Biochemist: Our target is an HTH luxR-type domain-containing protein from the Terrabacteria group.

Target sequence: MRGTVEGQSFVDPNVAGKLLSGYAAVSAPQPTATHYHLSEREGDILRLLAQGLSNADIAAQLFLTEGTVRNYTSEIFKKLGVSDRTQAAVVALKFGLVEI

Starting minibinder: SGEMEKYLKQLRKLIRRLVQGDGSEEERREIREQIIRKMEKIIELIKRMGNPDERERFKERLDILIDIFLYILRQRGEDNIEEVKDIIRRLNQ

A model of the two together, with the target as the first chain:
């Protein structure tokens, strides 16, 4: 449902940039993939995404269609609070959410 | 080839160090320079690959990693953007 959408739940695109500037609390717990509620398959896709694989390569490696990978990446971006694959990769690298 | 995968893994680790590092500007500058040198090495290896399908696949992969690095540079207001533009041109020659 579309509804009134002022103050969307998406993370501000600037959040990834703020993580890069080091504003995070020094002693704060590090989030994990479970913290973001990523499924095992979503974690697999995020890992390959952070390794620099294209949607076509991810699809081939996981035996999925590119459309299916795109659907997974859309859900991953929502869960991470980011708006694109570059920001998703930055969040994953910053918090060590996946092996690279 | 296995050698290319090793260099790409090293590049990803340098990018991760840059993202996770809270070191001095000098330390971050050194890591950025290492990233650029690694990218240049990977470009030379790509250009020497004989299999055109593999060459194109590794070009795409490096391009995605370049996009991540460029995003970091722009968000932090860091210097090396012109060097990355040169890398992009060399990759596409």
């Amino acid at each position: 449902m579309r509804g009134t959408v002022e103050g969307q739940s998406f993370v501000d695109p600037n959040v990834a940039g703020k993580l890069l500037s080091g504003y995070a609390a020094v002693s704060a717990p590090q989030p994990t993939a479970t913290h973001y509620h990523l499924s095992e398959r979503e974690g697999d896709i995020l890992r390959l995404l952070a390794q620099g694989l294209s949607n076509a390569d991810i699809a081939a490696q996981l035996f999925l269609t590119e459309g299916t990978v795109r659907n997974y990446t859309s859900e991953i971006f929502k869960k991470l609070g980011v708006s694109d694959r570059t920001q998703a990769a930055v969040v994953a690298l910053k918090f060590g959410l996946v092996e690279i | 080839s296995g050698e290319m995968e090793k260099y790409l893994k090293q590049l990803r680790k340098l990018i991760r160090r840059l993202v996770q590092g809270d070191g001095s500007e000098e330390e971050r500058r050194e890591i950025r320079e290492q990233i650029i040198r690694k990218m240049e090495k990977i470009i030379e290896l790509i250009k020497r690959m004989g299999n055109p399908d593999e060459r194109e696949r590794f070009k795409e992969r490096l391009d995605i990693l370049i996009d991540i690095f460029l995003y970091i540079l722009r968000q932090r207001g860091e210097d090396n953007i012109e060097e990355v533009k040169d890398i992009i041109r060399r990759l596409n020659q």

However plausible they seem, the structures and binding effects discussed here are computed, not measured.

What does the binder replacement R61Y do?

Structural biologist: It is predicted to diminish binding sharply. Arg61, on the binder's third helix, hydrogen-bonds to the backbone of target Gln51 and rests against Gly52 and Leu53. With tyrosine, no reliable bound arrangement emerges, perhaps because a rigid ring cannot reproduce arginine's flexible reach.

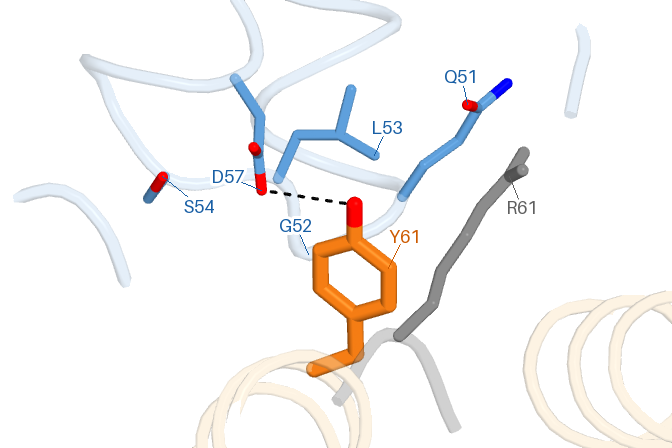
R61Y near target Gln51, Gly52 and Leu53, with the old side chain gray, the new one orange and target residues blue. In every panel, a dashed line is a polar contact in that particular model; the text counts only contacts that most of the models share.

Biochemist: With the starting sequence still the reference, what about Y71E and I72L on helix 3?

Structural biologist: The pair is predicted to diminish binding. Tyr71 covers target Ala16, Leu20, Thr86, Gln87 and Val90, whereas glutamate keeps only Thr86 and Val90. Binder residue 72 moves from target Leu20 to Val90. A charge probably suits this largely nonpolar patch poorly, though either replacement could be responsible.

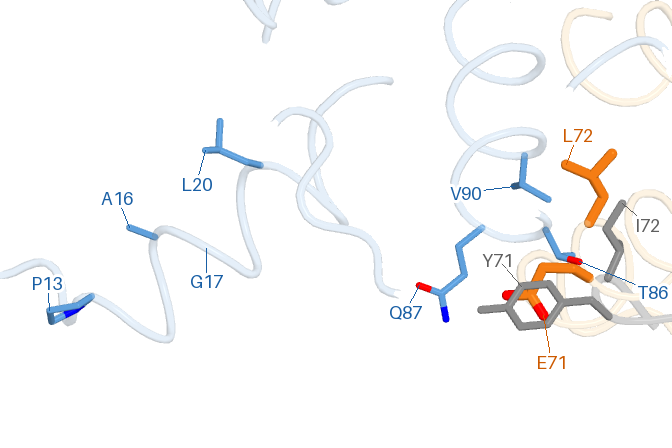
Y71E and I72L beside target Ala16, Leu20, Thr86 and Val90.

Biochemist: And R16T on helix 1, with I64L on helix 3?

Structural biologist: This design is predicted to diminish binding. Thr16 retains arginine's contacts with target Leu93 and Ile100, while Leu64 keeps target Gly52 and trades Ser54 for Ala50 and Ala89. Contacts lost elsewhere, including those of binder Val19 with target Leu20 and binder Tyr71 with target Ala16, may outweigh the gains.

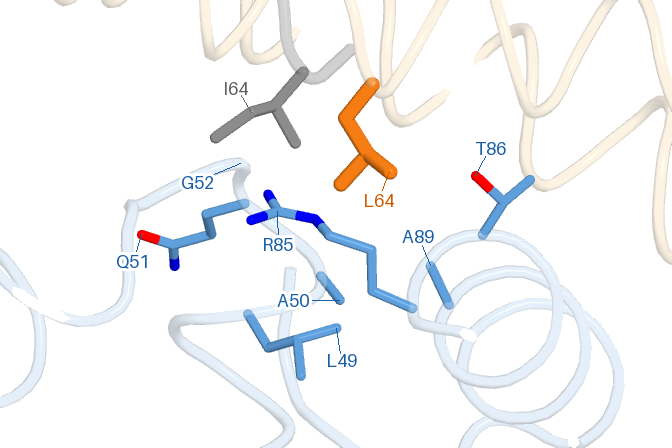
I64L among target Ala50, Gly52 and Ala89.

Biochemist: How do L65F and I68K fare?

Structural biologist: Together they are predicted to diminish binding greatly. In the reference, Leu65 and Ile68 on helix 3 meet target Gly52 and Ala89, respectively; the new design cannot be placed with confidence. Crowding by the ring or burial of lysine's charge could explain that.

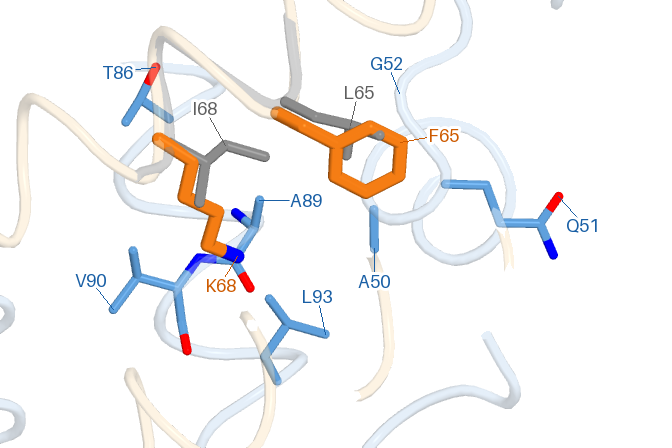
L65F and I68K overlaid on the reference pose, near target Gly52 and Ala89.

Biochemist: What happens with R61K?

Structural biologist: It is predicted to diminish binding markedly. Lysine only grazes target Gly52, losing the backbone hydrogen bond to Gln51 and the contact with Leu53. Binder Arg12 picks up a bond to that backbone, apparently without compensating. Position 61 seems to need arginine's length and guanidinium group, beyond mere positive charge.

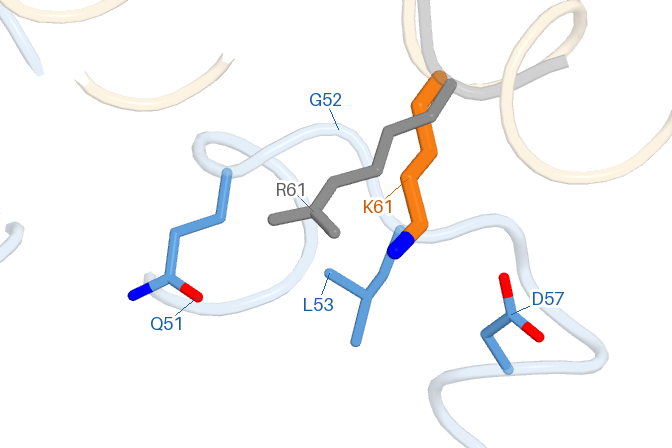
R61K beside target Gln51, Gly52 and Leu53.

Biochemist: What about V19R with I72V?

Structural biologist: That combination is predicted to diminish binding severely, leaving no dependable model of the complex. Val19 on helix 1 ordinarily nestles against target Leu20, Leu93 and Lys94, and binder Ile72 shares Leu20. Adding a long, charged side chain while shortening the other plausibly disrupts this hydrophobic cluster.

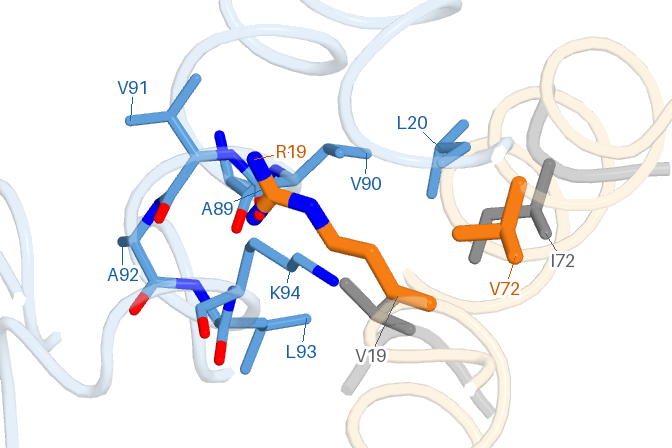
V19R and I72V superimposed on the reference pose, near target Leu20, Leu93 and Lys94.

Biochemist: And I15R, on helix 1?

Structural biologist: It is predicted to diminish binding. Isoleucine merely brushes target Leu93; arginine lies against it and hydrogen-bonds to the backbone of target Ala50. However, binder Val19 and Tyr71 both lose target Leu20, and Tyr71 also loses Ala16. The new bond may come at the expense of nonpolar packing.

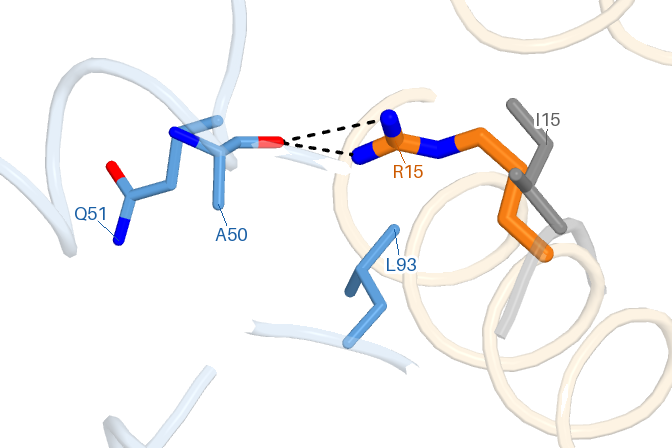
I15R with target Ala50, Gln51 and Leu93.

Biochemist: What does Q20N do, further along that helix?

Structural biologist: This replacement is predicted to diminish binding. Gln20 hydrogen-bonds to the backbone of target Leu93 and leans on Lys94. Asparagine carries the same amide but only skims both residues, suggesting that it is one methylene too short.

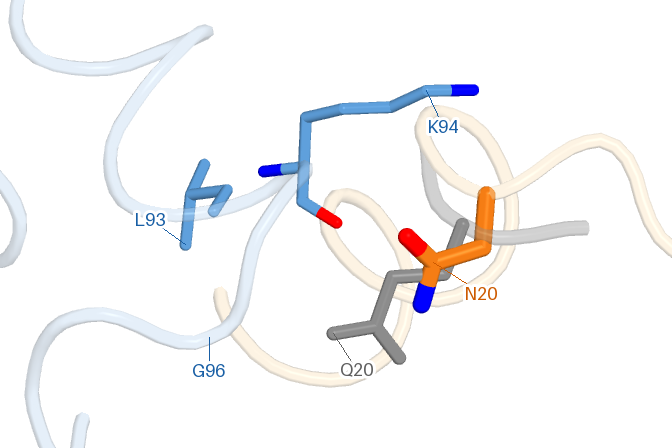
Q20N near target Leu93, Lys94 and Gly96.

Biochemist: How about I15H with D67N on helix 3?

Structural biologist: The design is predicted to diminish binding substantially. Before and after, binder residue 15 has only marginal contact with target Leu93, as does binder residue 67 with target Thr86. The contacts do not explain this result.

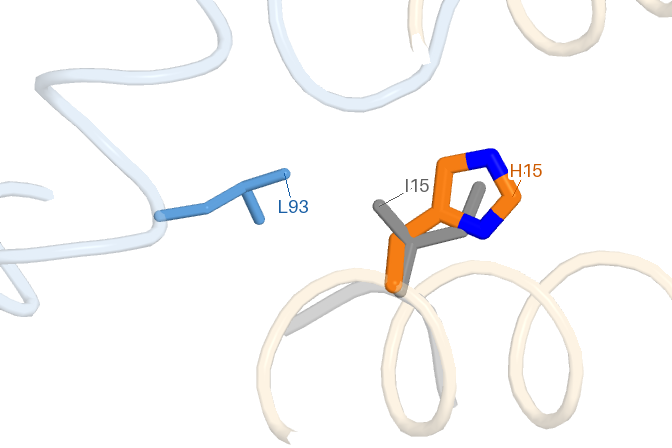
I15H beside target Leu93.

Biochemist: And I15P alone?

Structural biologist: Proline is predicted to diminish binding. Like isoleucine, it hardly meets target Leu93. Elsewhere, binder Ile72 gains target Val90, but binder Arg12, Val19 and Tyr71 lose target Ile100, Leu20 and Ala16, respectively. Lacking a backbone amide hydrogen, proline may distort helix 1.

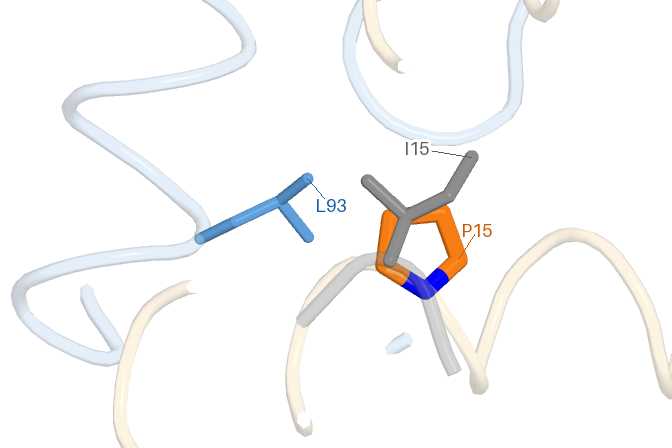
I15P next to target Leu93.

Biochemist: What follows from K9E on helix 1?

Structural biologist: The charge reversal is predicted to diminish binding strongly. Lys9 just reaches target Ile100, while glutamate has no lasting partner. Among other losses, binder Gln20 gives up its hydrogen bond to target Leu93. Repulsion from target Glu99 or the chain's terminal carboxylate is one possible cause.

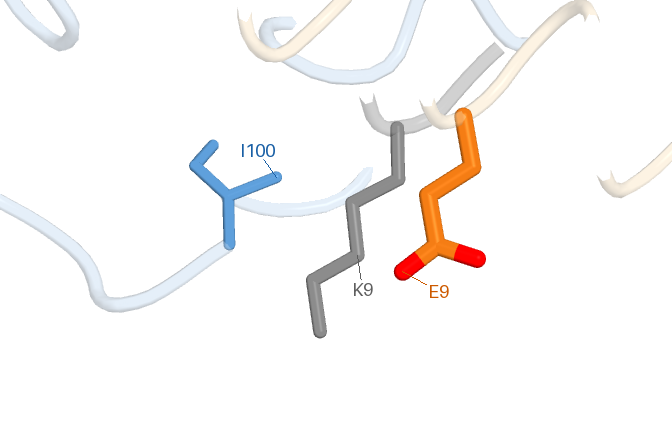
K9E near target Ile100.

Biochemist: What about L65Y with D67Q?

Structural biologist: They are predicted to diminish binding. Tyr65 keeps leucine's contact with target Gly52 and adds hydrogen bonds to the backbones of Ala50 and Gln51. Gln67 remains at the fringe of target Thr86, and binder Ile64 loses target Ser54. These contacts offer no clear explanation, and extra hydrogen bonds evidently guarantee nothing.

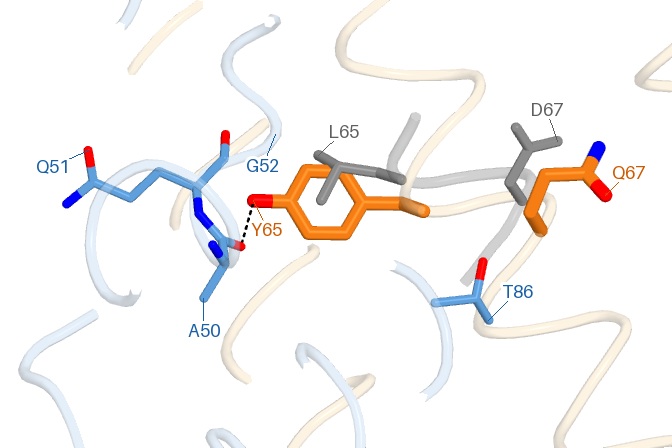
L65Y and D67Q with target Ala50, Gln51, Gly52 and Thr86.

Biochemist: And K13S?

Structural biologist: It is predicted to diminish binding. Either side chain on helix 1 only grazes target Ile100, so the contacts leave the reason open. Losing a positive charge might matter.

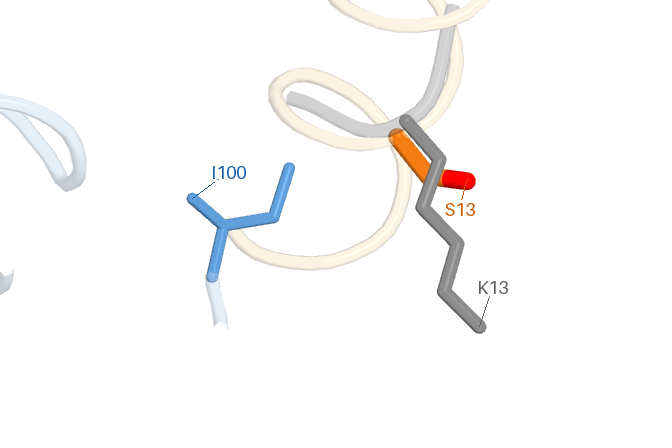
K13S beside target Ile100.

Biochemist: How does Q20R compare with the reference?

Structural biologist: Arginine here is predicted to diminish binding considerably. It still contacts target Lys94 but loses glutamine's hydrogen bond to the Leu93 backbone, and packing against target Leu20, Gly52 and Ser54 thins elsewhere. Alongside Q20N, this suggests that both glutamine's length and its amide matter.

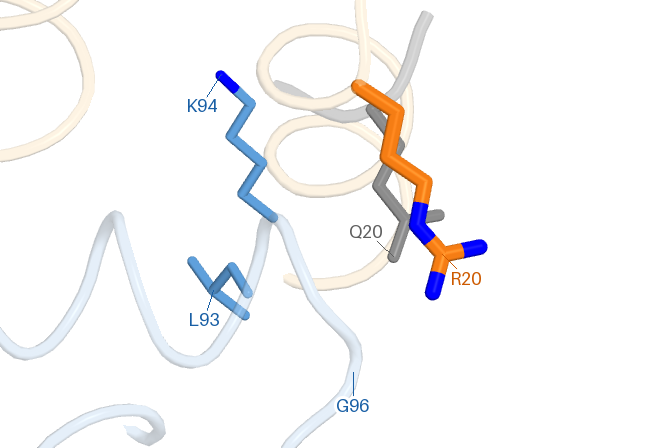
Q20R near target Leu93, Lys94 and Gly96.

Biochemist: What about R57L and Y71W, both on helix 3?

Structural biologist: The pair is predicted to diminish binding drastically. In the reference, Arg57 lightly touches target Asp57, while Tyr71 fits among target Ala16, Leu20, Thr86, Gln87 and Val90. The new design has no trustworthy placement. Tryptophan may be too bulky, but its effect cannot be separated from the loss of arginine.

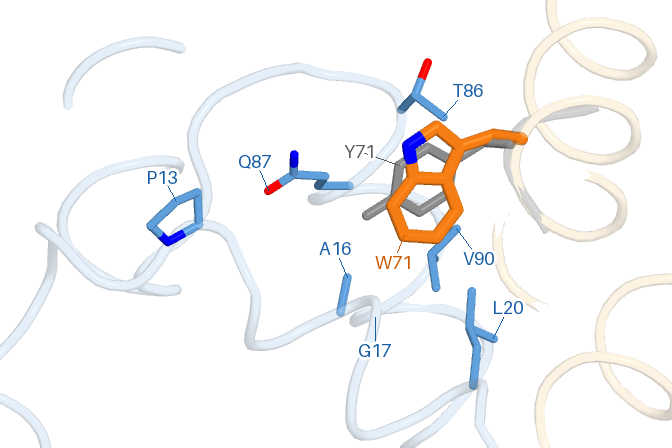
Y71W among target Ala16, Leu20, Thr86, Gln87 and Val90.

Biochemist: And R16Q with L65H?

Structural biologist: This design is predicted to boost binding and becomes the reference. Gln16 preserves arginine's packing against target Leu93 and Ile100 and adds a hydrogen bond to the Leu93 backbone. Where Leu65 rests on target Gly52, His65 only skims Ala50, Gln51 and Gln51's neighbour Gly52. Binder Lys9 settles against target Ile100, although some contacts with target Ala16, Leu20 and Ser54 disappear. The new hydrogen bond is a plausible contributor, but neither replacement is assessed alone.

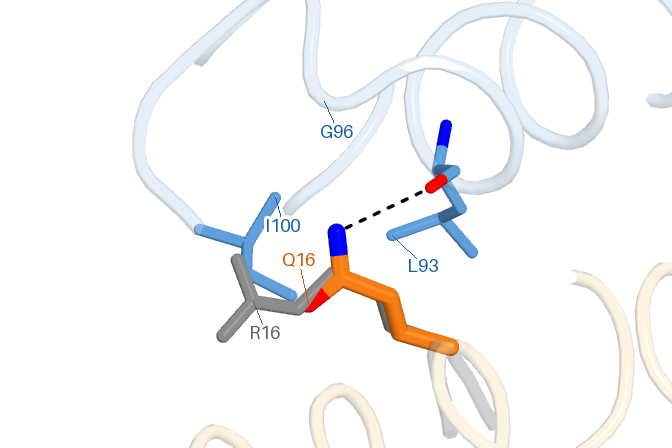
R16Q near target Leu93, Gly96 and Ile100, with the old binder overlaid on the new pose.

Biochemist: From that reference, what do K9W and Q16Y do?

Structural biologist: They are predicted to diminish binding sharply. Tyr16 still touches target Leu93 and Ile100 but forfeits the backbone hydrogen bond. Trp9 makes less contact with target Ile100 than lysine does, and binder Arg12 loses a hydrogen bond to that residue's backbone. This edge may prefer flexible polar side chains to large rings.

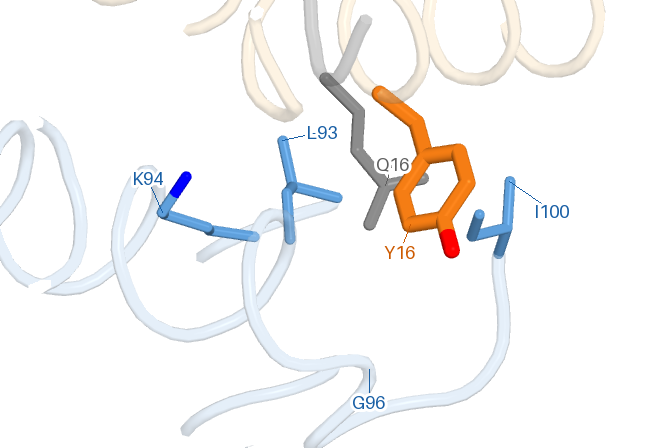
Q16Y beside target Leu93, Lys94, Gly96 and Ile100.

Biochemist: What happens with I64F?

Structural biologist: Phenylalanine is predicted to boost binding, and it joins Gln16 and His65 in the reference. Ile64 reaches target Gly52 and Arg85; Phe64 keeps both and adds target Leu49, Ala50, Thr86 and Ala89. Its broad ring probably fills a hollow between target helices more completely than isoleucine or leucine. Binder Arg57 also gains a salt bridge with target Asp57.

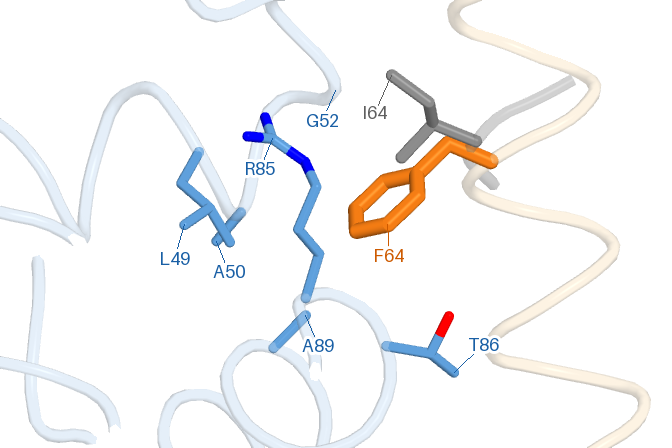
I64F among target Leu49, Ala50, Gly52, Arg85, Thr86 and Ala89.

Biochemist: And R57W with D67E?

Structural biologist: Binding is predicted to stay about the same, so the reference stands. Trp57 exchanges the salt bridge with target Asp57 for a hydrogen bond and packing against it, possibly an even trade. Binder Glu67, like the aspartate it replaces, scarcely meets target Thr86.

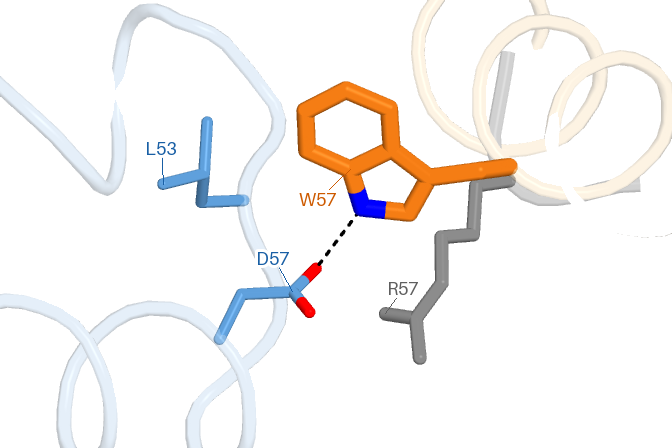
R57W near target Leu53 and Asp57.

Biochemist: Which design comes out best overall?

Structural biologist: The one carrying R16Q, I64F and L65H. Together these are predicted to boost binding over the start, with a confidently modelled interface.

Its sequence is: SGEMEKYLKQLRKLIQRLVQGDGSEEERREIREQIIRKMEKIIELIKRMGNPDERERFKERLDFHIDIFLYILRQRGEDNIEEVKDIIRRLNQ

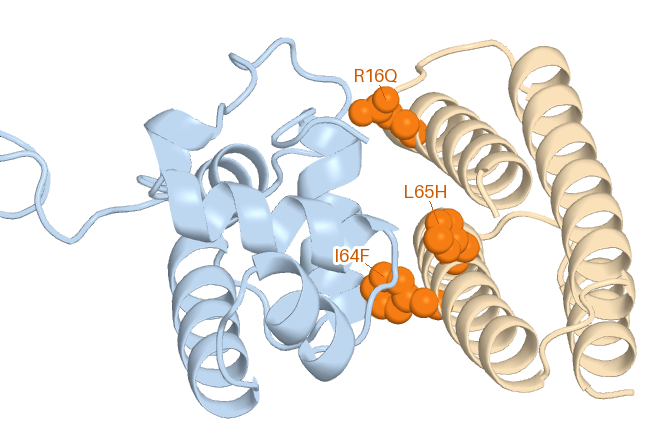
The whole complex, with the target pale blue, the binder pale orange and the side chains from R16Q, I64F and L65H as orange spheres.

Biochemist: So what does this target want from a binder?

Structural biologist: The predictions favor a nonpolar core flanked by hydrogen bonds to the target's backbone. On binder helix 3, that means phenylalanine at 64 between target Leu49 and Ala89, hydrophobic Ile68 against target Ala89, and Tyr71 over target Thr86, Gln87 and Val90. Position 61 favors arginine, which reaches the backbone of target Gln51. Binder His65 rests against that same glutamine, while binder Arg57 pairs with target Asp57, though tryptophan seems tolerable at 57.

On helix 1, they favor glutamines at 16 and 20 for the backbone around target Leu93, compact Val19 against target Leu93 and Lys94, and positive side chains at 9, 12 and 13 near target Ile100.

They disfavor the replacements tried for binder Arg61, Gln20, Ile15, Lys9 and Lys13, even where the original contact is faint. Charges at binder positions 19, 68 and 71 also look best avoided, although that evidence comes only from paired replacements.